Nanobody mutations against a DUF1476 domain-containing protein

A helical phenylalanine, contacted by several nanobody side chains at once, was the landmark of the binding site on the target, a DUF1476 domain-containing protein. Around it lay a mostly helical surface of hydrophobic, acidic and basic residues. All structures and outcomes here were computed, by modeling each complex and assessing its interface, and none was measured.

Target sequence: MEDDHKKSGKKVLEERKRAFEAKYQQDEEIKFKTRNRANRLLGLWLAGKFGFGEAQTQAYAKDMIETGFADPEGAGVIAKALGDLATHGQNMSEHGLKREMERLTAIASEQIITEMLGDNA

Starting nanobody: EVQLQESGGGLVQAGGSLRLSCAASGSIEPYEFAGWYRQAPGKQREVVAVISQRGSTYYVDSVKGRFTISRDNAKNTVYLQMNSLKPEDTAVYYCNVQNIETLSGSEWGKGTLVTVSS

Backbone model:
């Protein structure tokens, strides 16, 4: 039997996040911010794998954001990432990259929602 | 911290045109996106148009072909040309700049009212 007392604070936060998501699930501002944040996170993650310095990392993340902006369906971002991985001698399947992108999108969504809840405090 | 000032709103008949301007108190080049959002009475604020540092644009489907976003970097100003206006375009229009690289995010203008009469 689970001990609800240990998880009470996290349950309240998770309930507030779910209520916010249900109310604003189709909010275009949230969708737009989440997509851009996820593309930036992907760029940062890849730049780390490529060993880029700080200036090159920021430039690469901006390129990834621009690529996603030009093709909101996400195919352009995946194609760019696979090409850049190959150029830097990294082995990753398209399937593996898409799973990583799903993970990063979930992180981006939590960040955007948390920021908006903080702004509404 | 940049401050944004919108202008150009007003009353216009359906089918008419308006041009909104958003003047920034300083450089907007550090911001990845600049754009226009709108909020109709009783509705949530929605994105209308966004322009990136490199000049790429995004428009919500309801305004495609009618609205054009542009920027003048020398004047730190963002424009929204609104043509073929419809009563459903009635809203307060807000200028916004976003720094997606940080969690602190964005700066907003105070808004300018656009009313489109039938």
């Amino acid at each position: 039997m689970e001990d609800d007392h240990k998880k009470s604070g996290k349950k309240v936060l998770e309930e507030r996040k779910r209520a916010f998501e249900a109310k604003y699930q189709q909010d275009e501002e949230i969708k737009f911010k989440t997509r851009n944040r996820a593309n930036r996170l992907l760029g940062l993650w890849l730049a780390g794998k490529f060993g880029f310095g700080e200036a090159q990392t920021q430039a690469y993340a901006k390129d990834m954001i621009e690529t996603g902006f030009a093709d909101p369906e996400g195919a352009g971002v995946i194609a760019k990432a696979l090409g850049d991985l190959a150029t830097h001698g990294q082995n990753m399947s398209e399937h593996g990259l898409k799973r990583e992108m799903e993970r990063l999108t979930a992180i981006a969504s939590e960040q955007i929602i948390t920021e908006m809840l903080g702004d509404n405090a | 911290e940049v401050q944004l000032q919108e202008s150009g709103g007003g009353l216009v008949q359906a089918g008419g045109s308006l041009r909104l301007s958003c003047a920034a108190s300083g450089s907007i080049e550090p911001y990845e996106f600049a754009g226009w959002y709108r909020q109709a009475p009783g509705k949530q604020r929605e994105v209308v148009a966004v322009i990136s540092q490199r000049g790429s644009t995004y428009y919500v489907d309801s305004v495609k072909g009618r609205f054009t976003i542009s920027r003048d970097n020398a004047k730190n100003t963002v424009y929204l040309q609104m043509n073929s206006l419809k009563p459903e375009d009635t809203a307060v229009y807000y200028c916004n700049v976003q720094n997606i690289e940080t969690l602190s995010g964005s700066e907003w203008g105070k808004g300018t009212l656009v009313t489109v009469s039938s």

Numbering runs sequentially along each chain and follows no antibody scheme. The landmark, target F69, initially met binder F33 in CDR1 and V50, S52, S56 and Y58 in CDR2. Each step mutated the running best, beginning with this nanobody.

Step 1. Modeling suggested that R54K, in CDR2, loosened binding. The arginine had packed against target D63 and E66 and formed a salt bridge with D63, whereas the lysine variant could not be placed reliably. Since the charge was conserved, arginine's broad guanidinium group probably mattered.

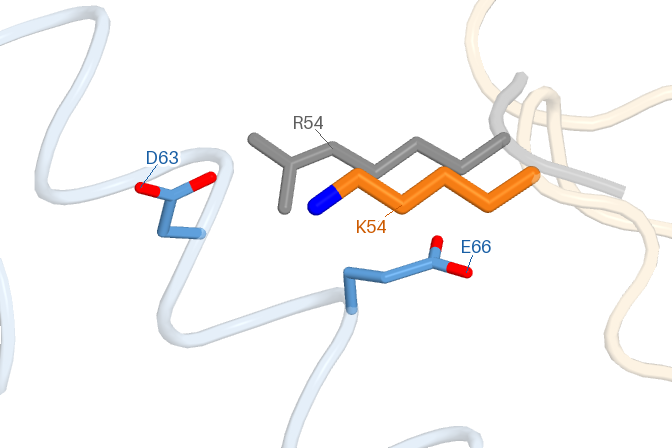
R54K beside target D63 and E66, with the old side chain gray, the new one orange and target residues blue. Throughout, dashed lines are the polar contacts of just the one model drawn; a bond that most other predictions lack is treated as absent in the text.

Step 2. For S56N, also in CDR2, the prediction was roughly unchanged binding. Like serine, asparagine hydrogen-bonded to target E66 and touched F69, although some contacts elsewhere disappeared, including binder Y58 against target F69. The running best kept serine.

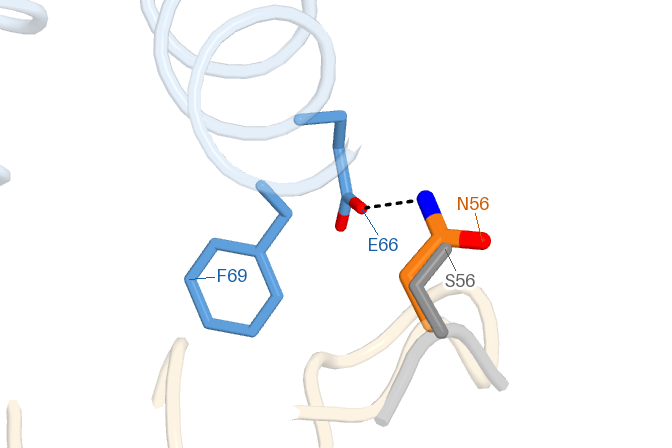
S56N with target E66 and F69.

Step 3. Introduced into CDR1, E32F greatly improved the predicted affinity. Glutamate had only grazed target K62, but phenylalanine lay against K62, I65 and E66. The ring likely covered the isoleucine and the hydrocarbon stems of its charged neighbors, and removing an acid near E66 may also have helped. This became the running best.

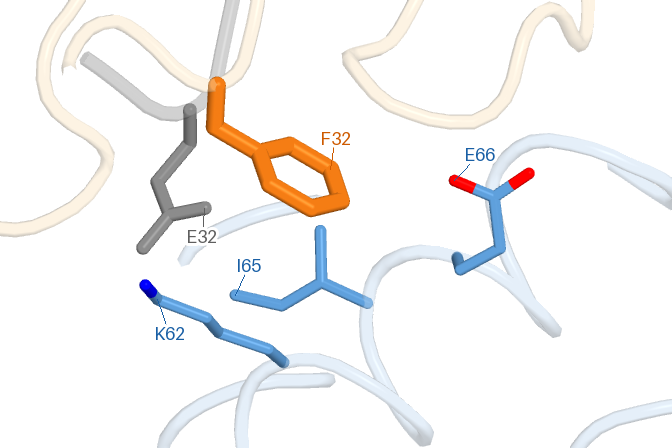
E32F with target K62, I65 and E66.

Step 4. Swapping in S56L was expected to leave a far weaker binder. Serine had contacted target E66 and F69, and with leucine no dependable arrangement emerged. Its bulky, forked end may not have fitted there, and the mutation was dropped.

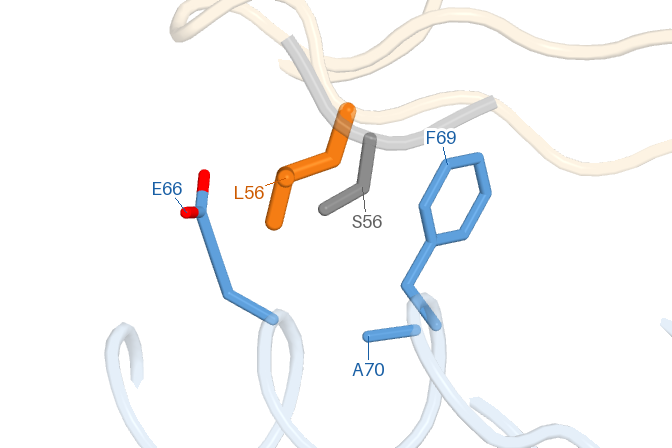
S56L with target E66, F69 and A70.

Step 5. The modeled complex suggested that T102R, in CDR3, made little difference to binding. Threonine had merely brushed target R37, and arginine found no lasting partner, so apparently little was lost or gained. Threonine stayed.

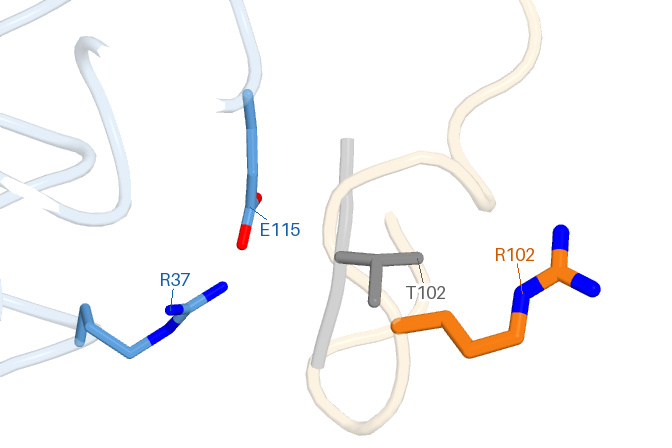
T102R with target R37 and E115.

Step 6. For E101K, next door in CDR3, the computed verdict was much weaker binding. Glutamate had lightly touched target R40 and Q58, and the variant had no convincing placement. Repulsion from R40 was plausible, but such faint contacts did not explain the size of the loss.

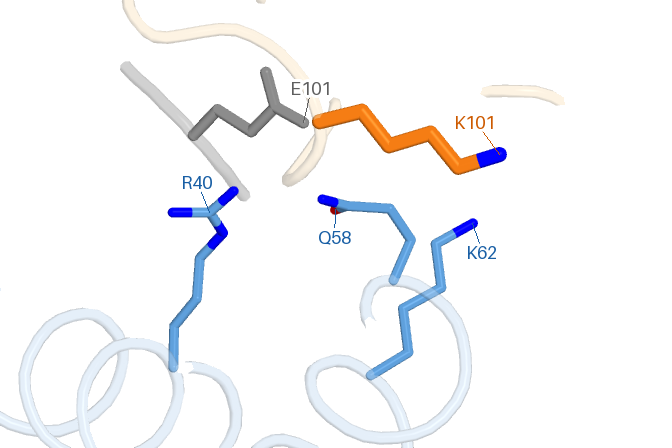
E101K overlaid on the earlier design's pose, with target R40, Q58 and K62.

Step 7. In the binder's CDR1, F32P severely compromised the predicted affinity. The ring that had covered target K62, I65 and E66 was gone, and the complex became uncertain. Proline probably lacked the reach to replace it and may have distorted the loop.

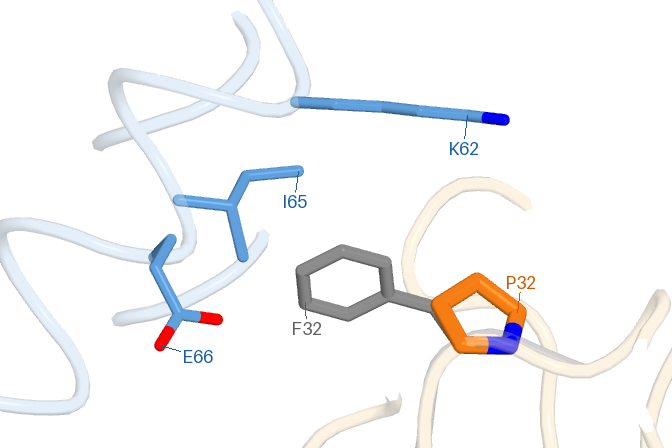
Binder F32P overlaid on the earlier pose, with target K62, I65 and E66.

Step 8. With F33N, the nanobody was expected to bind far more weakly. This CDR1 phenylalanine had spanned target F32, N36, I65 and F69, and without it the model did not settle. A small polar amide presumably could not fill that largely hydrophobic patch.

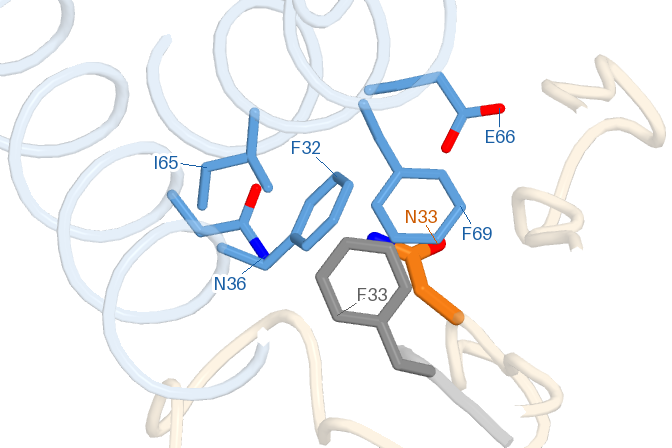
F33N with target F32, N36, I65, E66 and F69.

Step 9. Modeling indicated that L103R, in CDR3, loosened binding sharply. Leucine had rested against target E115, yet arginine yielded no reliable complex despite the nearby acid. Its length, or its charge near target K33, may have been the obstacle.

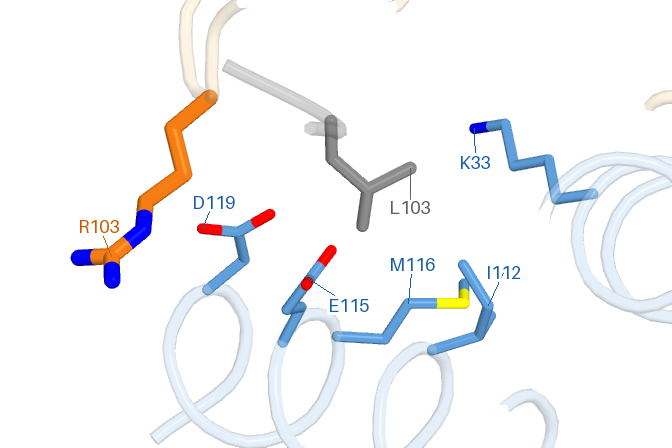
L103R overlaid on the earlier pose, with target K33, I112, E115, M116 and D119.

Step 10. For L103N, predicted binding was about level with the running best. Asparagine traded leucine's packing against target E115 for a hydrogen bond to K33, suggesting that a compact, neutral side chain could serve here even if polar. Leucine was retained.

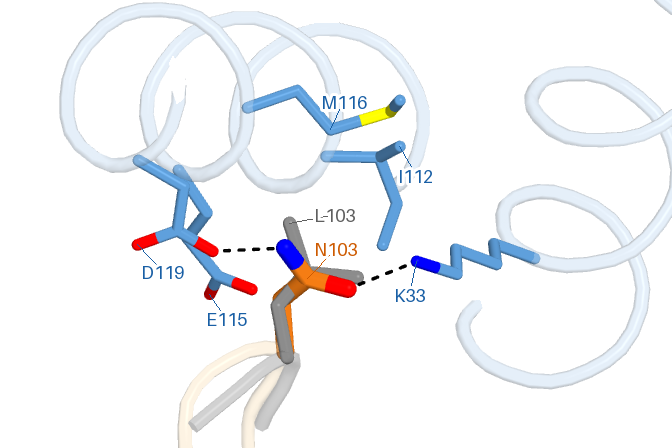
L103N with target K33, I112, E115, M116 and D119.

Step 11. Introducing T102H roughly conserved the computed affinity. Threonine's glancing contact with target R37 gave way to a histidine with no consistent partner. Side-chain identity again seemed unimportant here, and the running best stood.

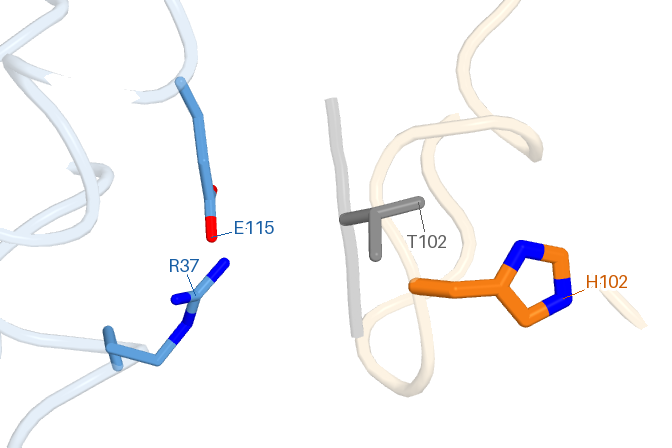
T102H with target R37 and E115.

Step 12. Swapping S52Y into CDR2 was predicted to make a much poorer binder. Serine had hydrogen-bonded to target E66 while sitting against F69, and the tyrosine variant lacked a trustworthy fit. The large ring probably crowded a space suited to a small side chain.

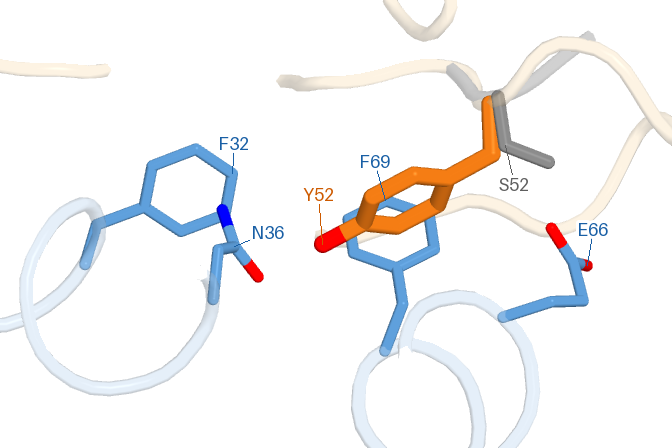
S52Y overlaid on the earlier pose, with target F32, N36, E66 and F69.

Step 13. The model suggested that binder F32N greatly loosened binding. Packing against target K62, I65 and E66 gave way to an ill-defined complex. Asparagine lacks proline's backbone constraint, so the missing ring was the simplest explanation for both losses at this position.

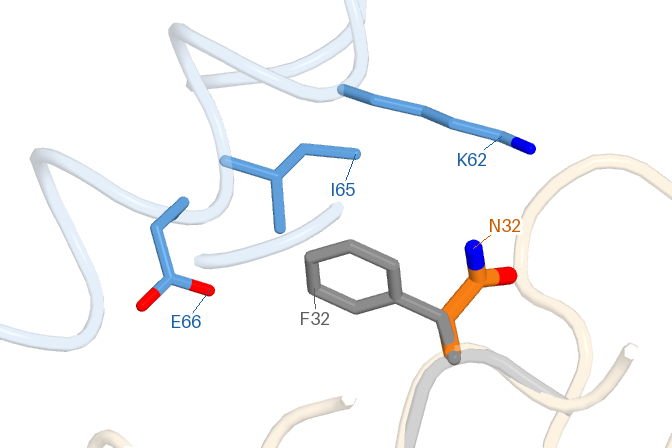
Binder F32N overlaid on the earlier pose, with target K62, I65 and E66.

Step 14. For S56V, the prediction was much stronger binding. Valine gave up serine's hydrogen bond to target E66 and packed against both E66 and F69. Being shorter than leucine, it plausibly added nonpolar contact without crowding. Packing also shifted elsewhere: binder Q44, V47 and S52 gained it with target D27, F32 and E66, respectively, while binder F33, S52 and R54 lost it with target F32, F69 and D63. The benefit may therefore have been more than local. S56V joined E32F in the running best.

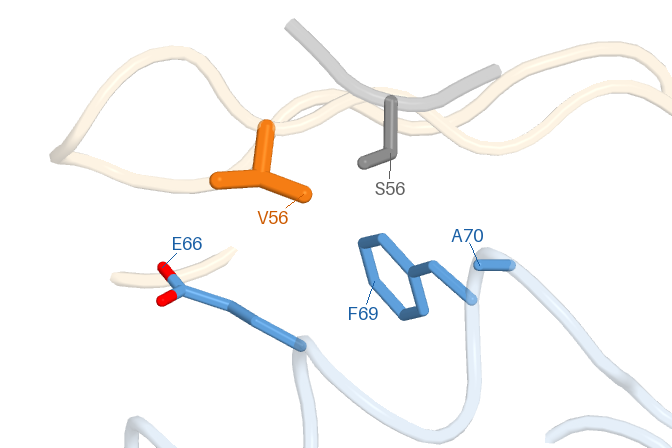
S56V with target E66, F69 and A70.

Step 15. Introduced into this design, E101Y badly compromised the predicted affinity. Glutamate had by now lain against target R40, with a backbone hydrogen bond to R37, but tyrosine left the placement unresolved. Together with the lysine result, this suggested that an acid suited these basic surroundings.

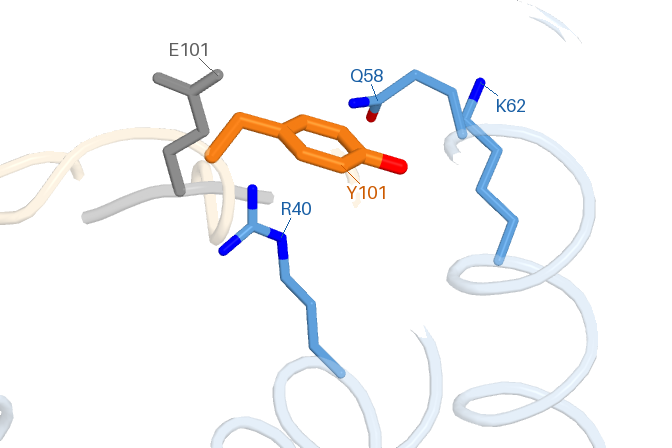
E101Y with target R40, Q58 and K62.

Step 16. Swapping in Y58R, in CDR2, was expected to leave a weaker binder. Tyrosine had contacted target F32, F69 and P72. Arginine kept the latter two but brought a positive charge close to target R35, probably causing repulsion. Among other shifts, binder F33 regained target F32, while framework Q44 and V47 lost their packing.

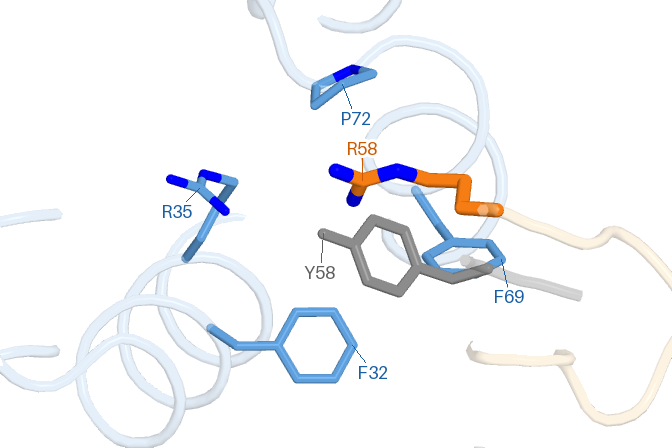
Y58R with target F32, R35, F69 and P72.

Step 17. The modeled complex suggested that Y58D greatly loosened binding. Aspartate formed a salt bridge with target R35 but surrendered the packing against F32, F69 and P72, and binder Q44 lost target D27. A matching charge apparently could not replace the ring's coverage, so tyrosine stayed.

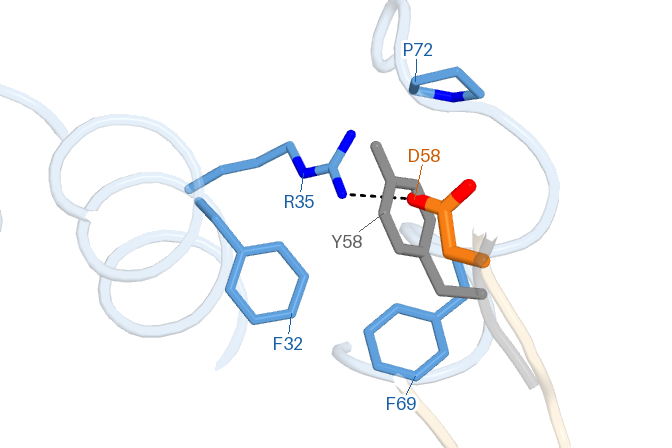
Y58D with target F32, R35, F69 and P72.

The best design overall carried E32F/S56V. Its interface was modeled with confidence, and it was predicted to bind far better than the starting nanobody.

Final nanobody: EVQLQESGGGLVQAGGSLRLSCAASGSIEPYFFAGWYRQAPGKQREVVAVISQRGVTYYVDSVKGRFTISRDNAKNTVYLQMNSLKPEDTAVYYCNVQNIETLSGSEWGKGTLVTVSS

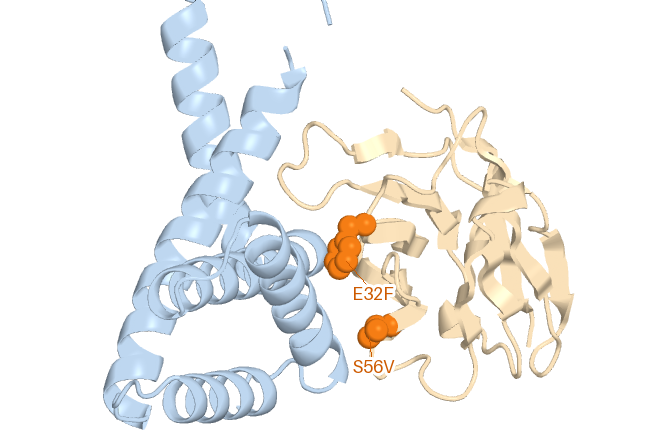
The whole final complex, with the target pale blue, the binder pale orange and the E32F/S56V side chains as orange spheres.

For this target, the predictions favored aromatic rings over the hydrophobic surface: binder F32 against target K62, I65 and E66, binder F33 against target N36, I65 and F69, and binder Y58 against target F32, F69 and P72. Beside target E66 they favored compact side chains, a hydrogen-bonding serine at binder position 52 and a nonpolar valine at 56.

They also favored complementary charges, with binder R54 facing target D63 and E66 and binder E101 beside target R40. Binder position 103 accepted neutral leucine or asparagine, and 102 tolerated both replacements tried. The changes to avoid, by these predictions, were removing those aromatic rings, oversizing 52 or 56, replacing R54 even with lysine, giving up the acid at 101, and placing arginine at 58 or 103.